# A helical minibinder against a Sulfolobaceae metal-binding protein

A histidine, able both to form hydrogen bonds and to lie flat against a neighbouring side chain, sits near the end of a helix in the target, a metal-binding protein from Sulfolobaceae. Around it are nonpolar helix faces, short stretches of strand and loops bearing aspartates. The binder is a 94-residue minibinder with three helices.

Target sequence: MEDSRSLKKAEISVKQGRIVKLVSSDSFFSIFVFLGKDKSKDHILDEDSCDCKSFVFRKIYRGDGFCYHVLALKMAMEKENYRTLRASSKEVFEVLLEIHAYGKSLKLRKLLVRQ

Starting binder sequence: QRREDEARFERLPRKMFFARLFRRLAAQAGEAEVERRSKEIDELADAIAELLMELRRDPEGVSEEEVLEKVQRIIAAIRAGDLTAETLEAVINQ

Here is the predicted structure of the unmutated complex.
């Protein structure tokens, strides 16, 4: 079981609206993003994994465990408490590439403002 | 060793993400398709993860458009039920 500090951070993160689902307009594919705030990075994640260093460290050295980002996603999905953005498949992939390559997506910020 | 650990920290989450994405798409055709193509899916996810590492390291050698085009080809192949060794080779070697 995850510790209470991680669960508290996850709950706060959901209330802050940090979980965003980005859905392609053809609905064949979607991603979840944990929004970075201030100097923190955006993270691509799903129910079982995250691209953050905490999750990767646990995966490589411990074999299991969830970072608080994944815990937040699980909470958000259970309560359907996340913002959904729609974009073309190309736009969704552009956001994904920006996050994986650069750590943060300006395209995602433009989508958040526009929608 | 530290360089290899750093590469694993960067590459592993990218591979895991694409492998799960491709499996979800393949599962739309049925769980038998996912199992039949599991090796190809893992190899394609690994190839995309490597391209993303290269994009970050050397953007003049790999463009965002190249990565996008390859991912779109993989998705189209999965939707068509046409994820074969030939599709894998075309994506990896182009």
């Amino acid at each position: 079981m995850e510790d209470s500090r991680s669960l508290k951070k996850a709950e706060i993160s959901v209330k802050q609206g940090r979980i965003v689902k980005l859905v392609s307009s053809d609905s064949f594919f979607s991603i979840f993003v944990f929004l970075g705030k201030d100097k923190s990075k955006d993270h691509i994640l799903d129910e079982d994994s995250c691209d953050c260093k905490s999750f990767v460290f646990r995966k490589i050295y411990r074999g299991d465990g969830f970072c608080y980002h994944v815990l937040a996603l699980k909470m958000a999905m259970e309560k359907e408490n996340y913002r959904t953005l729609r974009a073309s498949s190309k736009e969704v992939f552009e956001v994904l590439l920006e996050i994986h390559a650069y750590g943060k997506s300006l395209k995602l910020r433009k989508l958040l403002v526009r929608q | 060793q530290r360089r290899e650990d750093e590469a694993r920290f960067e590459r592993l989450p990218r591979k895991m993400f694409f492998a799960r994405l491709f499996r979800r798409l393949a599962a739309q055709a049925g769980e038998a398709e996912v199992e039949r193509r599991s090796k190809e899916i893992d190899e394609l996810a690994d190839a995309i993860a490597e391209l993303l590492m290269e994009l970050r390291r050397d953007p003049e050698g790999v463009s965002e458009e190249e990565v996008l085009e390859k991912v779109q080809r993989i998705i189209a192949a999965i939707r068509a039920g046409d994820l074969t060794a030939e599709t894998l080779e075309a994506v990896i070697n182009q």

All structures and binding outcomes here come from computation, and none has been measured. Each mutant is made from the running best and compared with it. Replacements are always in the binder.

## 1. L55K

L55K leaves predicted affinity about the same. In helix 2, L55 only grazes target A101, and lysine finds no lasting partner. The position appears peripheral enough to accept a charge, and the starting design remains the running best.

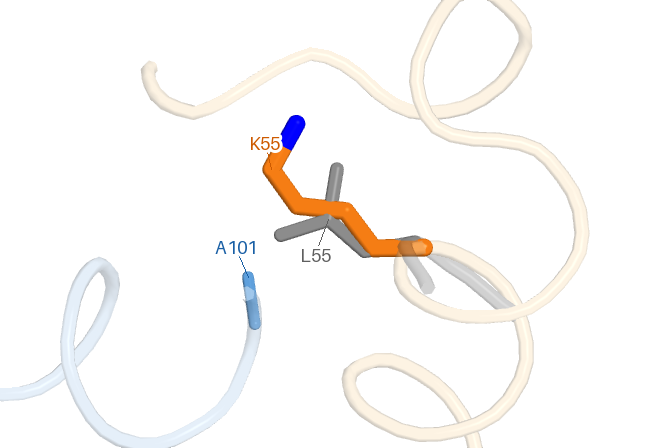
L55K beside target A101, with the old side chain in gray, the new one in orange and target residues in blue. Throughout, dashed lines are the polar contacts of just the one model drawn; the discussion ignores those that don't recur across predictions.

## 2. R20Y

With R20Y, predicted affinity is lower. R20, in helix 1, forms salt bridges with target loop residues D46 and D48. Tyrosine has no positive charge to offer these carboxylates, which is a plausible cause, although the mutant cannot be placed reliably enough to inspect its contacts. R20 stays.

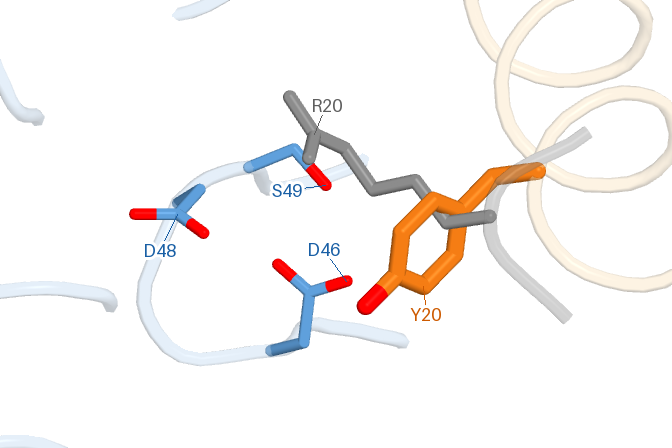
R20Y with target D46, D48 and S49.

## 3. R8D

Predicted affinity is essentially unchanged by R8D. The long arginine side chain in helix 1 rests against target I60, whereas the short aspartate makes no consistent contact. That contact seems dispensable, but the replacement brings no gain and is not kept.

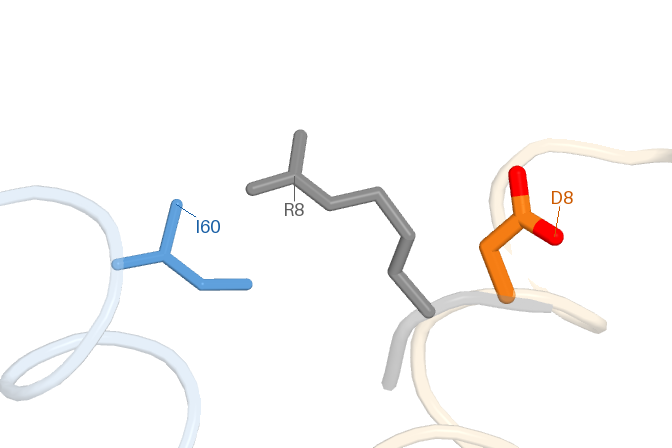
R8D near target I60.

## 4. F9W

F9W makes no appreciable difference to predicted affinity. F9, in helix 1, covers a nonpolar helical patch formed by target V56, F57, I60 and Y61. Tryptophan covers the same residues, so its larger ring reaches nothing new. The running best keeps F9.

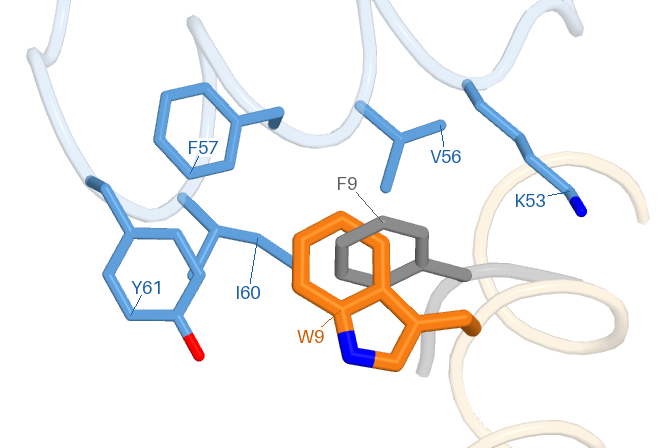
F9W with target K53, V56, F57, I60 and Y61.

## 5. R79F

R79F gives lower predicted affinity. In helix 3, R79 lies against target loop residue F28. Pairing two aromatic rings might look attractive, but the new phenylalanine makes no steady contact. Binder M16, V67 and L68 also lose contact with target F55, L97 and K90, respectively. Arginine's reach and flexibility may suit this loop better than a rigid ring, and R79 is retained.

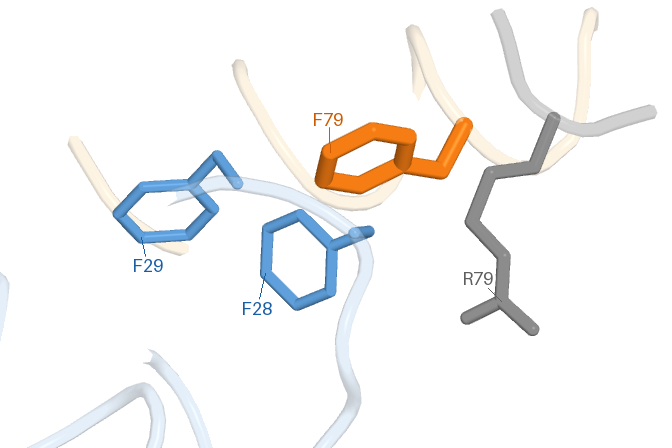
R79F beside target F28 and F29.

## 6. R14N/L52A

Predicted affinity is much lower for R14N/L52A. Both original residues meet target H100: R14, from helix 1, lies against it and hydrogen-bonds to its backbone, while L52 touches it from helix 2. Shortening both probably removes this enclosure. The mutant has no dependable modelled pose, and the loss cannot be divided between the replacements. Both are discarded.

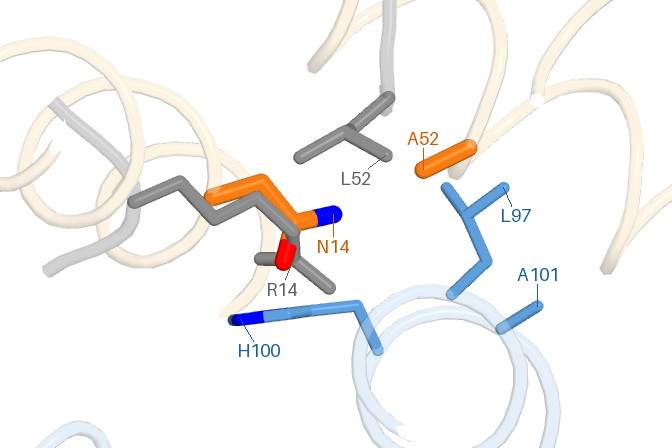
R14N/L52A with target L97, H100 and A101.

## 7. F9L/R24K

F9L/R24K, both in helix 1, leaves predicted affinity about level. Leucine gives up the ring's broad coverage and only brushes target V56 and I60. R24 is already marginal, just reaching target S30 and D46, and lysine keeps only the faint S30 contact. The result suggests that an aromatic ring at position 9 is optional. Neither replacement is carried forward.

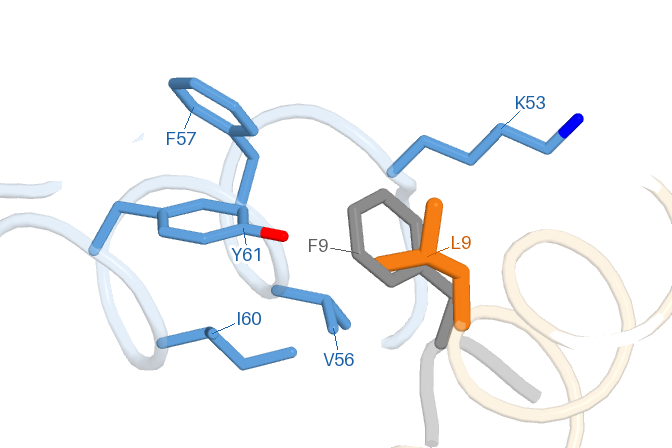
F9L with target K53, V56, F57, I60 and Y61.

## 8. V67G

For V67G, predicted affinity is far lower. V67, in helix 3, makes a nonpolar contact with target L97. Glycine removes the side chain and also tends to destabilize helices, so either lost packing or a looser helix could be responsible. No trustworthy pose is available to distinguish them. V67 stays.

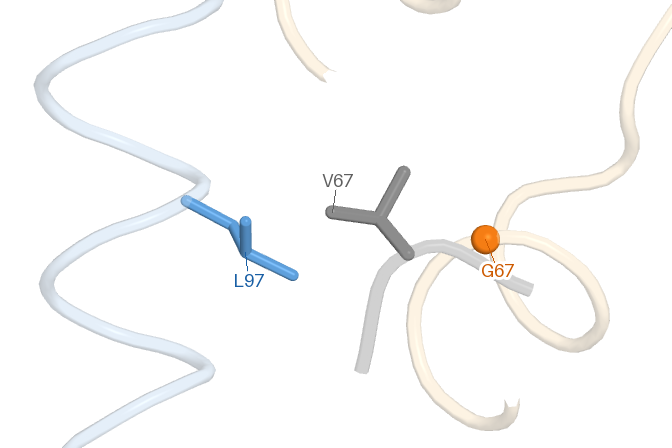
V67G, laid onto the earlier design's pose, beside target L97.

## 9. V71L

V71L yields higher predicted affinity. Both valine and leucine meet target F93 from helix 3, but leucine is longer and may fit the ring more fully. Helix 1 also gains contacts: binder R24 and Q28 hydrogen-bond to the backbones of target S30 and F28, and binder L25 meets target F29. Meanwhile, binder F17 and F18 lose target I31 and L96. The benefit may therefore include a small reseating of the binder. This mutant becomes the running best.

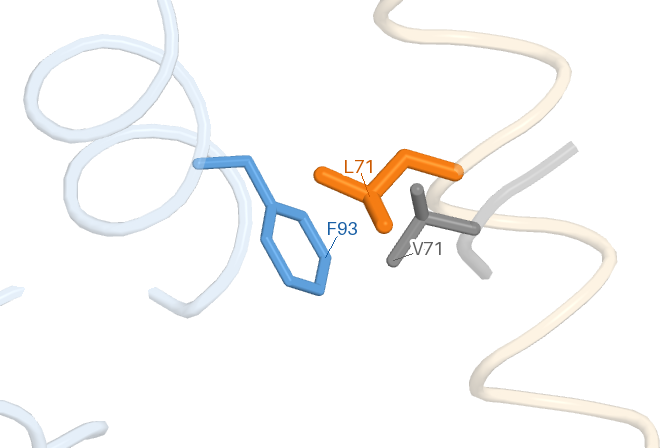
V71L against target F93.

## 10. L12I/L68F

Predicted affinity holds about steady with L12I/L68F. In helix 1, isoleucine preserves leucine's contact with target I60. In helix 3, phenylalanine still meets target K90 and F93 but loses E94. Both positions remain nonpolar and keep similar partners, consistent with the neutral result. The pair is not adopted.

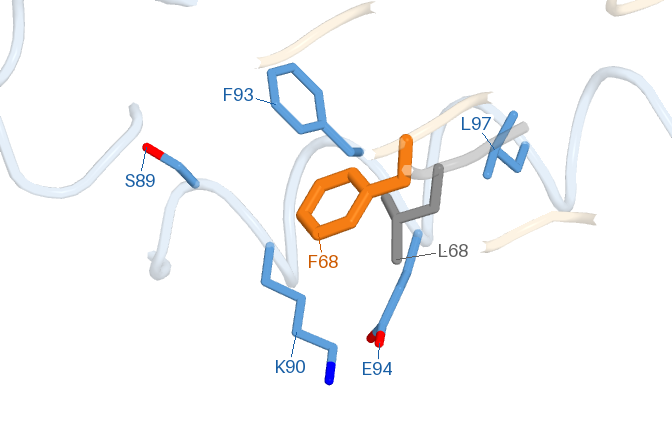
L68F with target S89, K90, F93, E94 and L97.

## 11. F9R

F9R has little effect on predicted affinity. Arginine trades the ring's packing against target V56, F57, I60 and Y61 for a hydrogen bond to Y61. Since aromatic, aliphatic and charged side chains are all tolerated here, this patch probably contributes less than its size suggests. F9 remains.

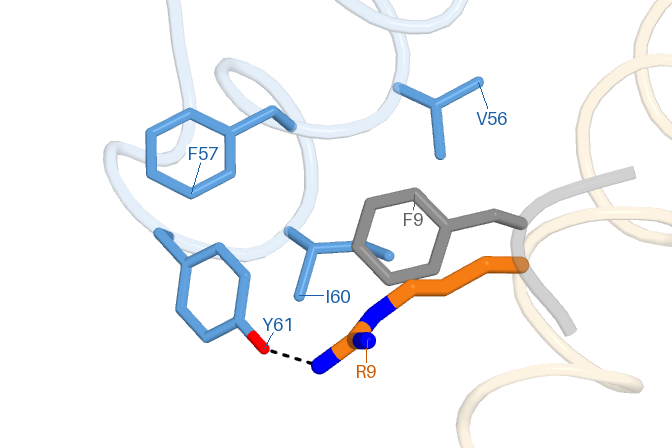
F9R with target V56, F57, I60 and Y61.

## 12. R24Q

With R24Q, predicted affinity is much as before. The hydrogen bond from R24 to the backbone of target S30 disappears, and glutamine finds no regular partner. Binder R20 loses its salt bridge to target D48, while binder F17 and F18 regain target I31 and L96. These changes may offset one another, and the running best is unchanged.

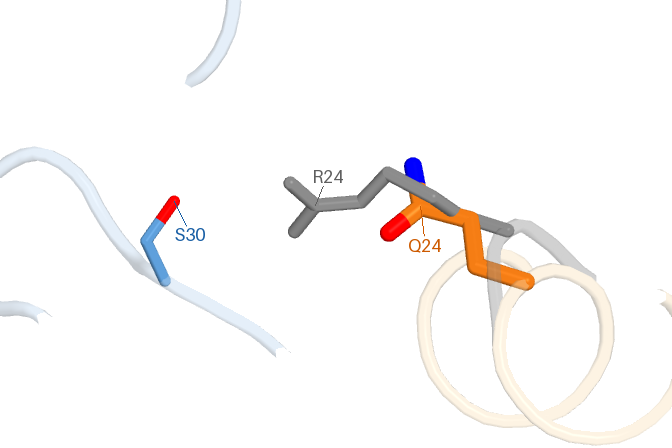
R24Q near target S30.

## 13. R20E

Predicted affinity is lower with R20E. The salt bridges to target D46 and D48 vanish, leaving a like-charged glutamate at the fringe of D46. Other helix 1 contacts, with target I60, F55 and S30, also go. As both tyrosine and glutamate fare worse than arginine, the acidic loop appears to favor a positive partner. R20 is kept.

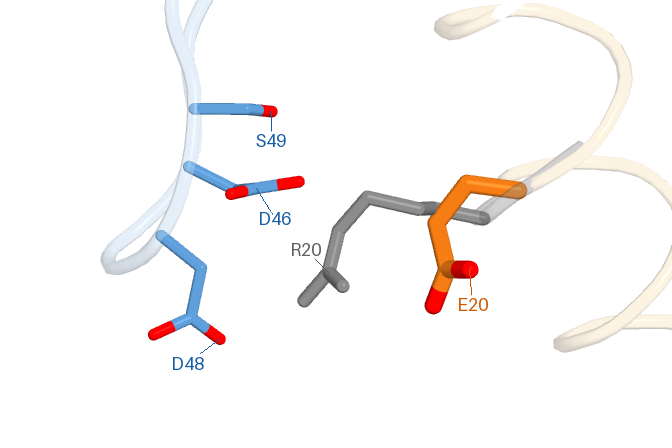
R20E with target D46, D48 and S49.

## 14. L25M

L25M results in higher predicted affinity. In helix 1, methionine meets target F28 and F29 just as leucine does, so the partners alone do not explain the gain. Its flexible, sulfur-containing chain may conform better to the rings. Binder F17 and F18 also recover target I31 and L96, and binder R24 forms a salt bridge with target D46. The running best is now V71L/L25M.

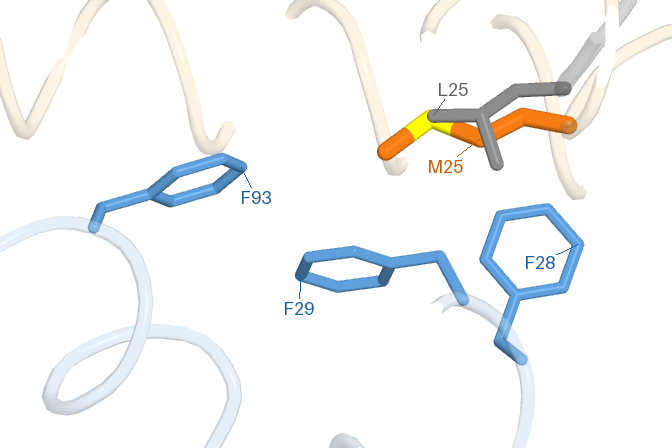
L25M with target F28, F29 and F93.

## 15. R79M

R79M leads to lower predicted affinity. In the running best, R79 both lies against target F28 and forms a salt bridge with target D26. Methionine sustains neither interaction, and binder M25 and I75 lose F28 as well. Like the phenylalanine result, this suggests that nonpolar bulk cannot substitute for a long, charged side chain here. R79 stays.

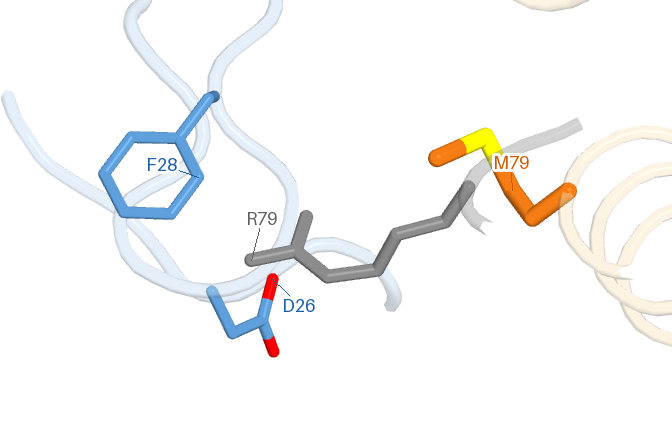
R79M with target D26 and F28.

## 16. P13I/Q28K

Predicted affinity is much higher for P13I/Q28K. Both replacements lie in helix 1. P13 touches target D51 and V56, whereas isoleucine meets F55 and V56, a wholly nonpolar pair. Removing proline also restores a backbone NH and may make the helix more regular.

At binder position 28, lysine keeps glutamine's contact with target F28 but shifts the backbone hydrogen bond from target F28 to S27. Either replacement, or both, could supply the gain, since neither is tested alone. Both enter the running best.

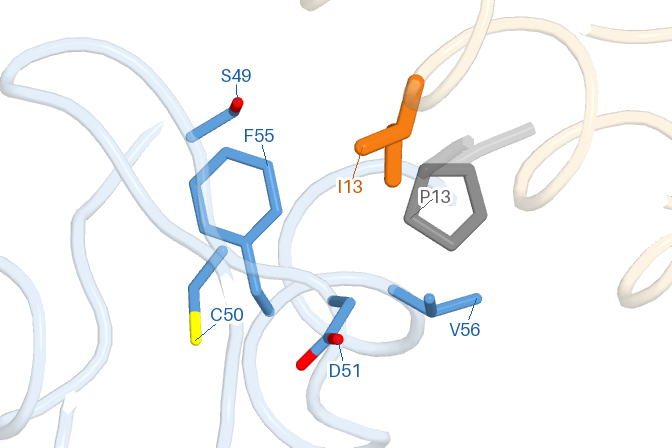
P13I with target S49, C50, D51, F55 and V56.

## 17. F17M/F18L

F17M/F18L scarcely moves predicted affinity. In helix 1, F17 lies against target I44 and D46, while methionine extends along I44, L45, S49, C50, D51 and H100. Leucine at position 18 keeps the contact with target L96. The wider spread brings no net gain, perhaps because binder R20 loses its salt bridge to target D48. Both phenylalanines are retained.

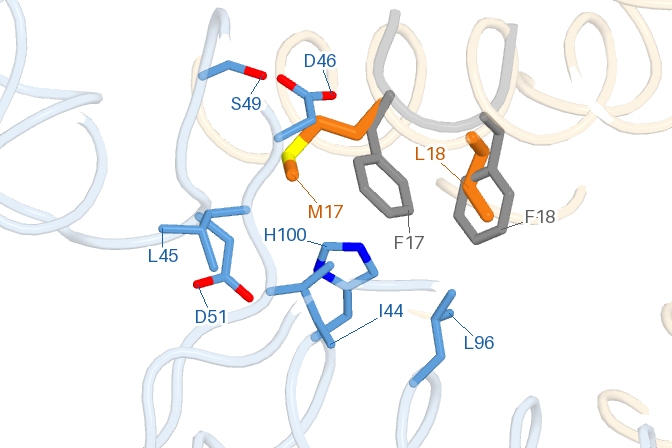
F17M/F18L with target I44, L45, D46, S49, D51, L96 and H100.

## 18. L71I

L71I gives about the same predicted affinity. Isoleucine keeps the helix 3 contact with target F93. Both isomers have one more carbon than the original valine, suggesting that size matters more than branching here. L71 stays.

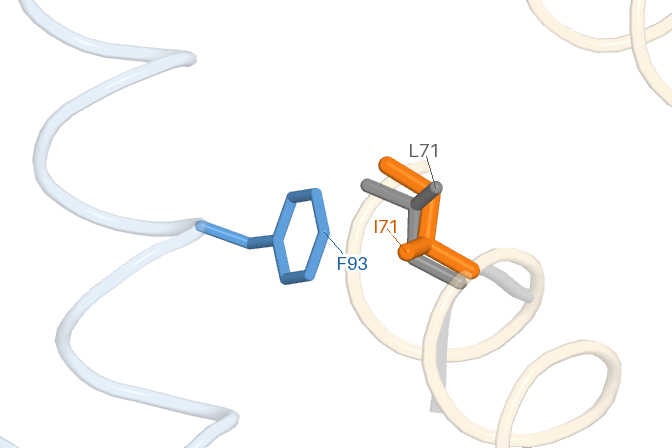
L71I against target F93.

## What the target favors

The best design overall carries P13I/L25M/Q28K/V71L. Its predicted affinity is much higher than that of the starting design, and its interface is modelled with confidence.

Final binder sequence: QRREDEARFERLIRKMFFARLFRRMAAKAGEAEVERRSKEIDELADAIAELLMELRRDPEGVSEEEVLEKLQRIIAAIRAGDLTAETLEAVINQ

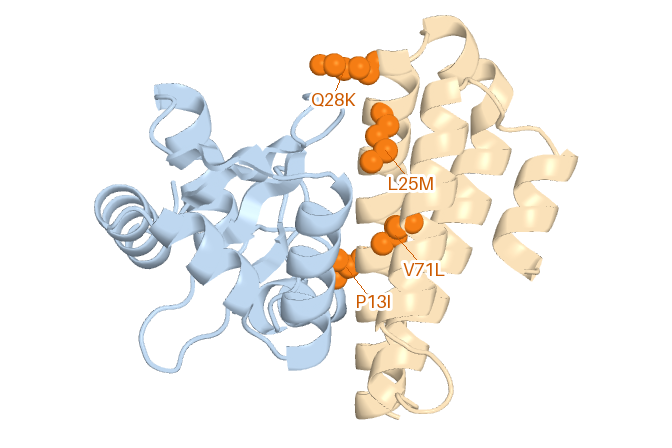
The final complex, with the target in pale blue, the binder in pale orange and side chains that differ from the start as orange spheres.

The predictions favor nonpolar side chains against the target's helix and aromatic loop: valine at binder position 67 against target L97, leucine or isoleucine at 71 against target F93, and methionine at 25 against target F28 and F29. Binder I13, facing target F55 and V56, and binder K28, reaching the backbone of target S27, are supported as a pair.

The acidic loops favor arginine, with binder R20 opposite target D46 and D48 and binder R79 beside target D26 and F28. Target H100 is enclosed by binder R14 and L52, which appear important at least jointly. Binder positions 8, 9, 24 and 55 are more forgiving, and positions 12, 17, 18 and 68 accept the nonpolar alternatives tried.

The predictions argue against removing or reversing the charge at position 20, making position 79 nonpolar, shortening positions 14 and 52 together, or placing glycine at 67.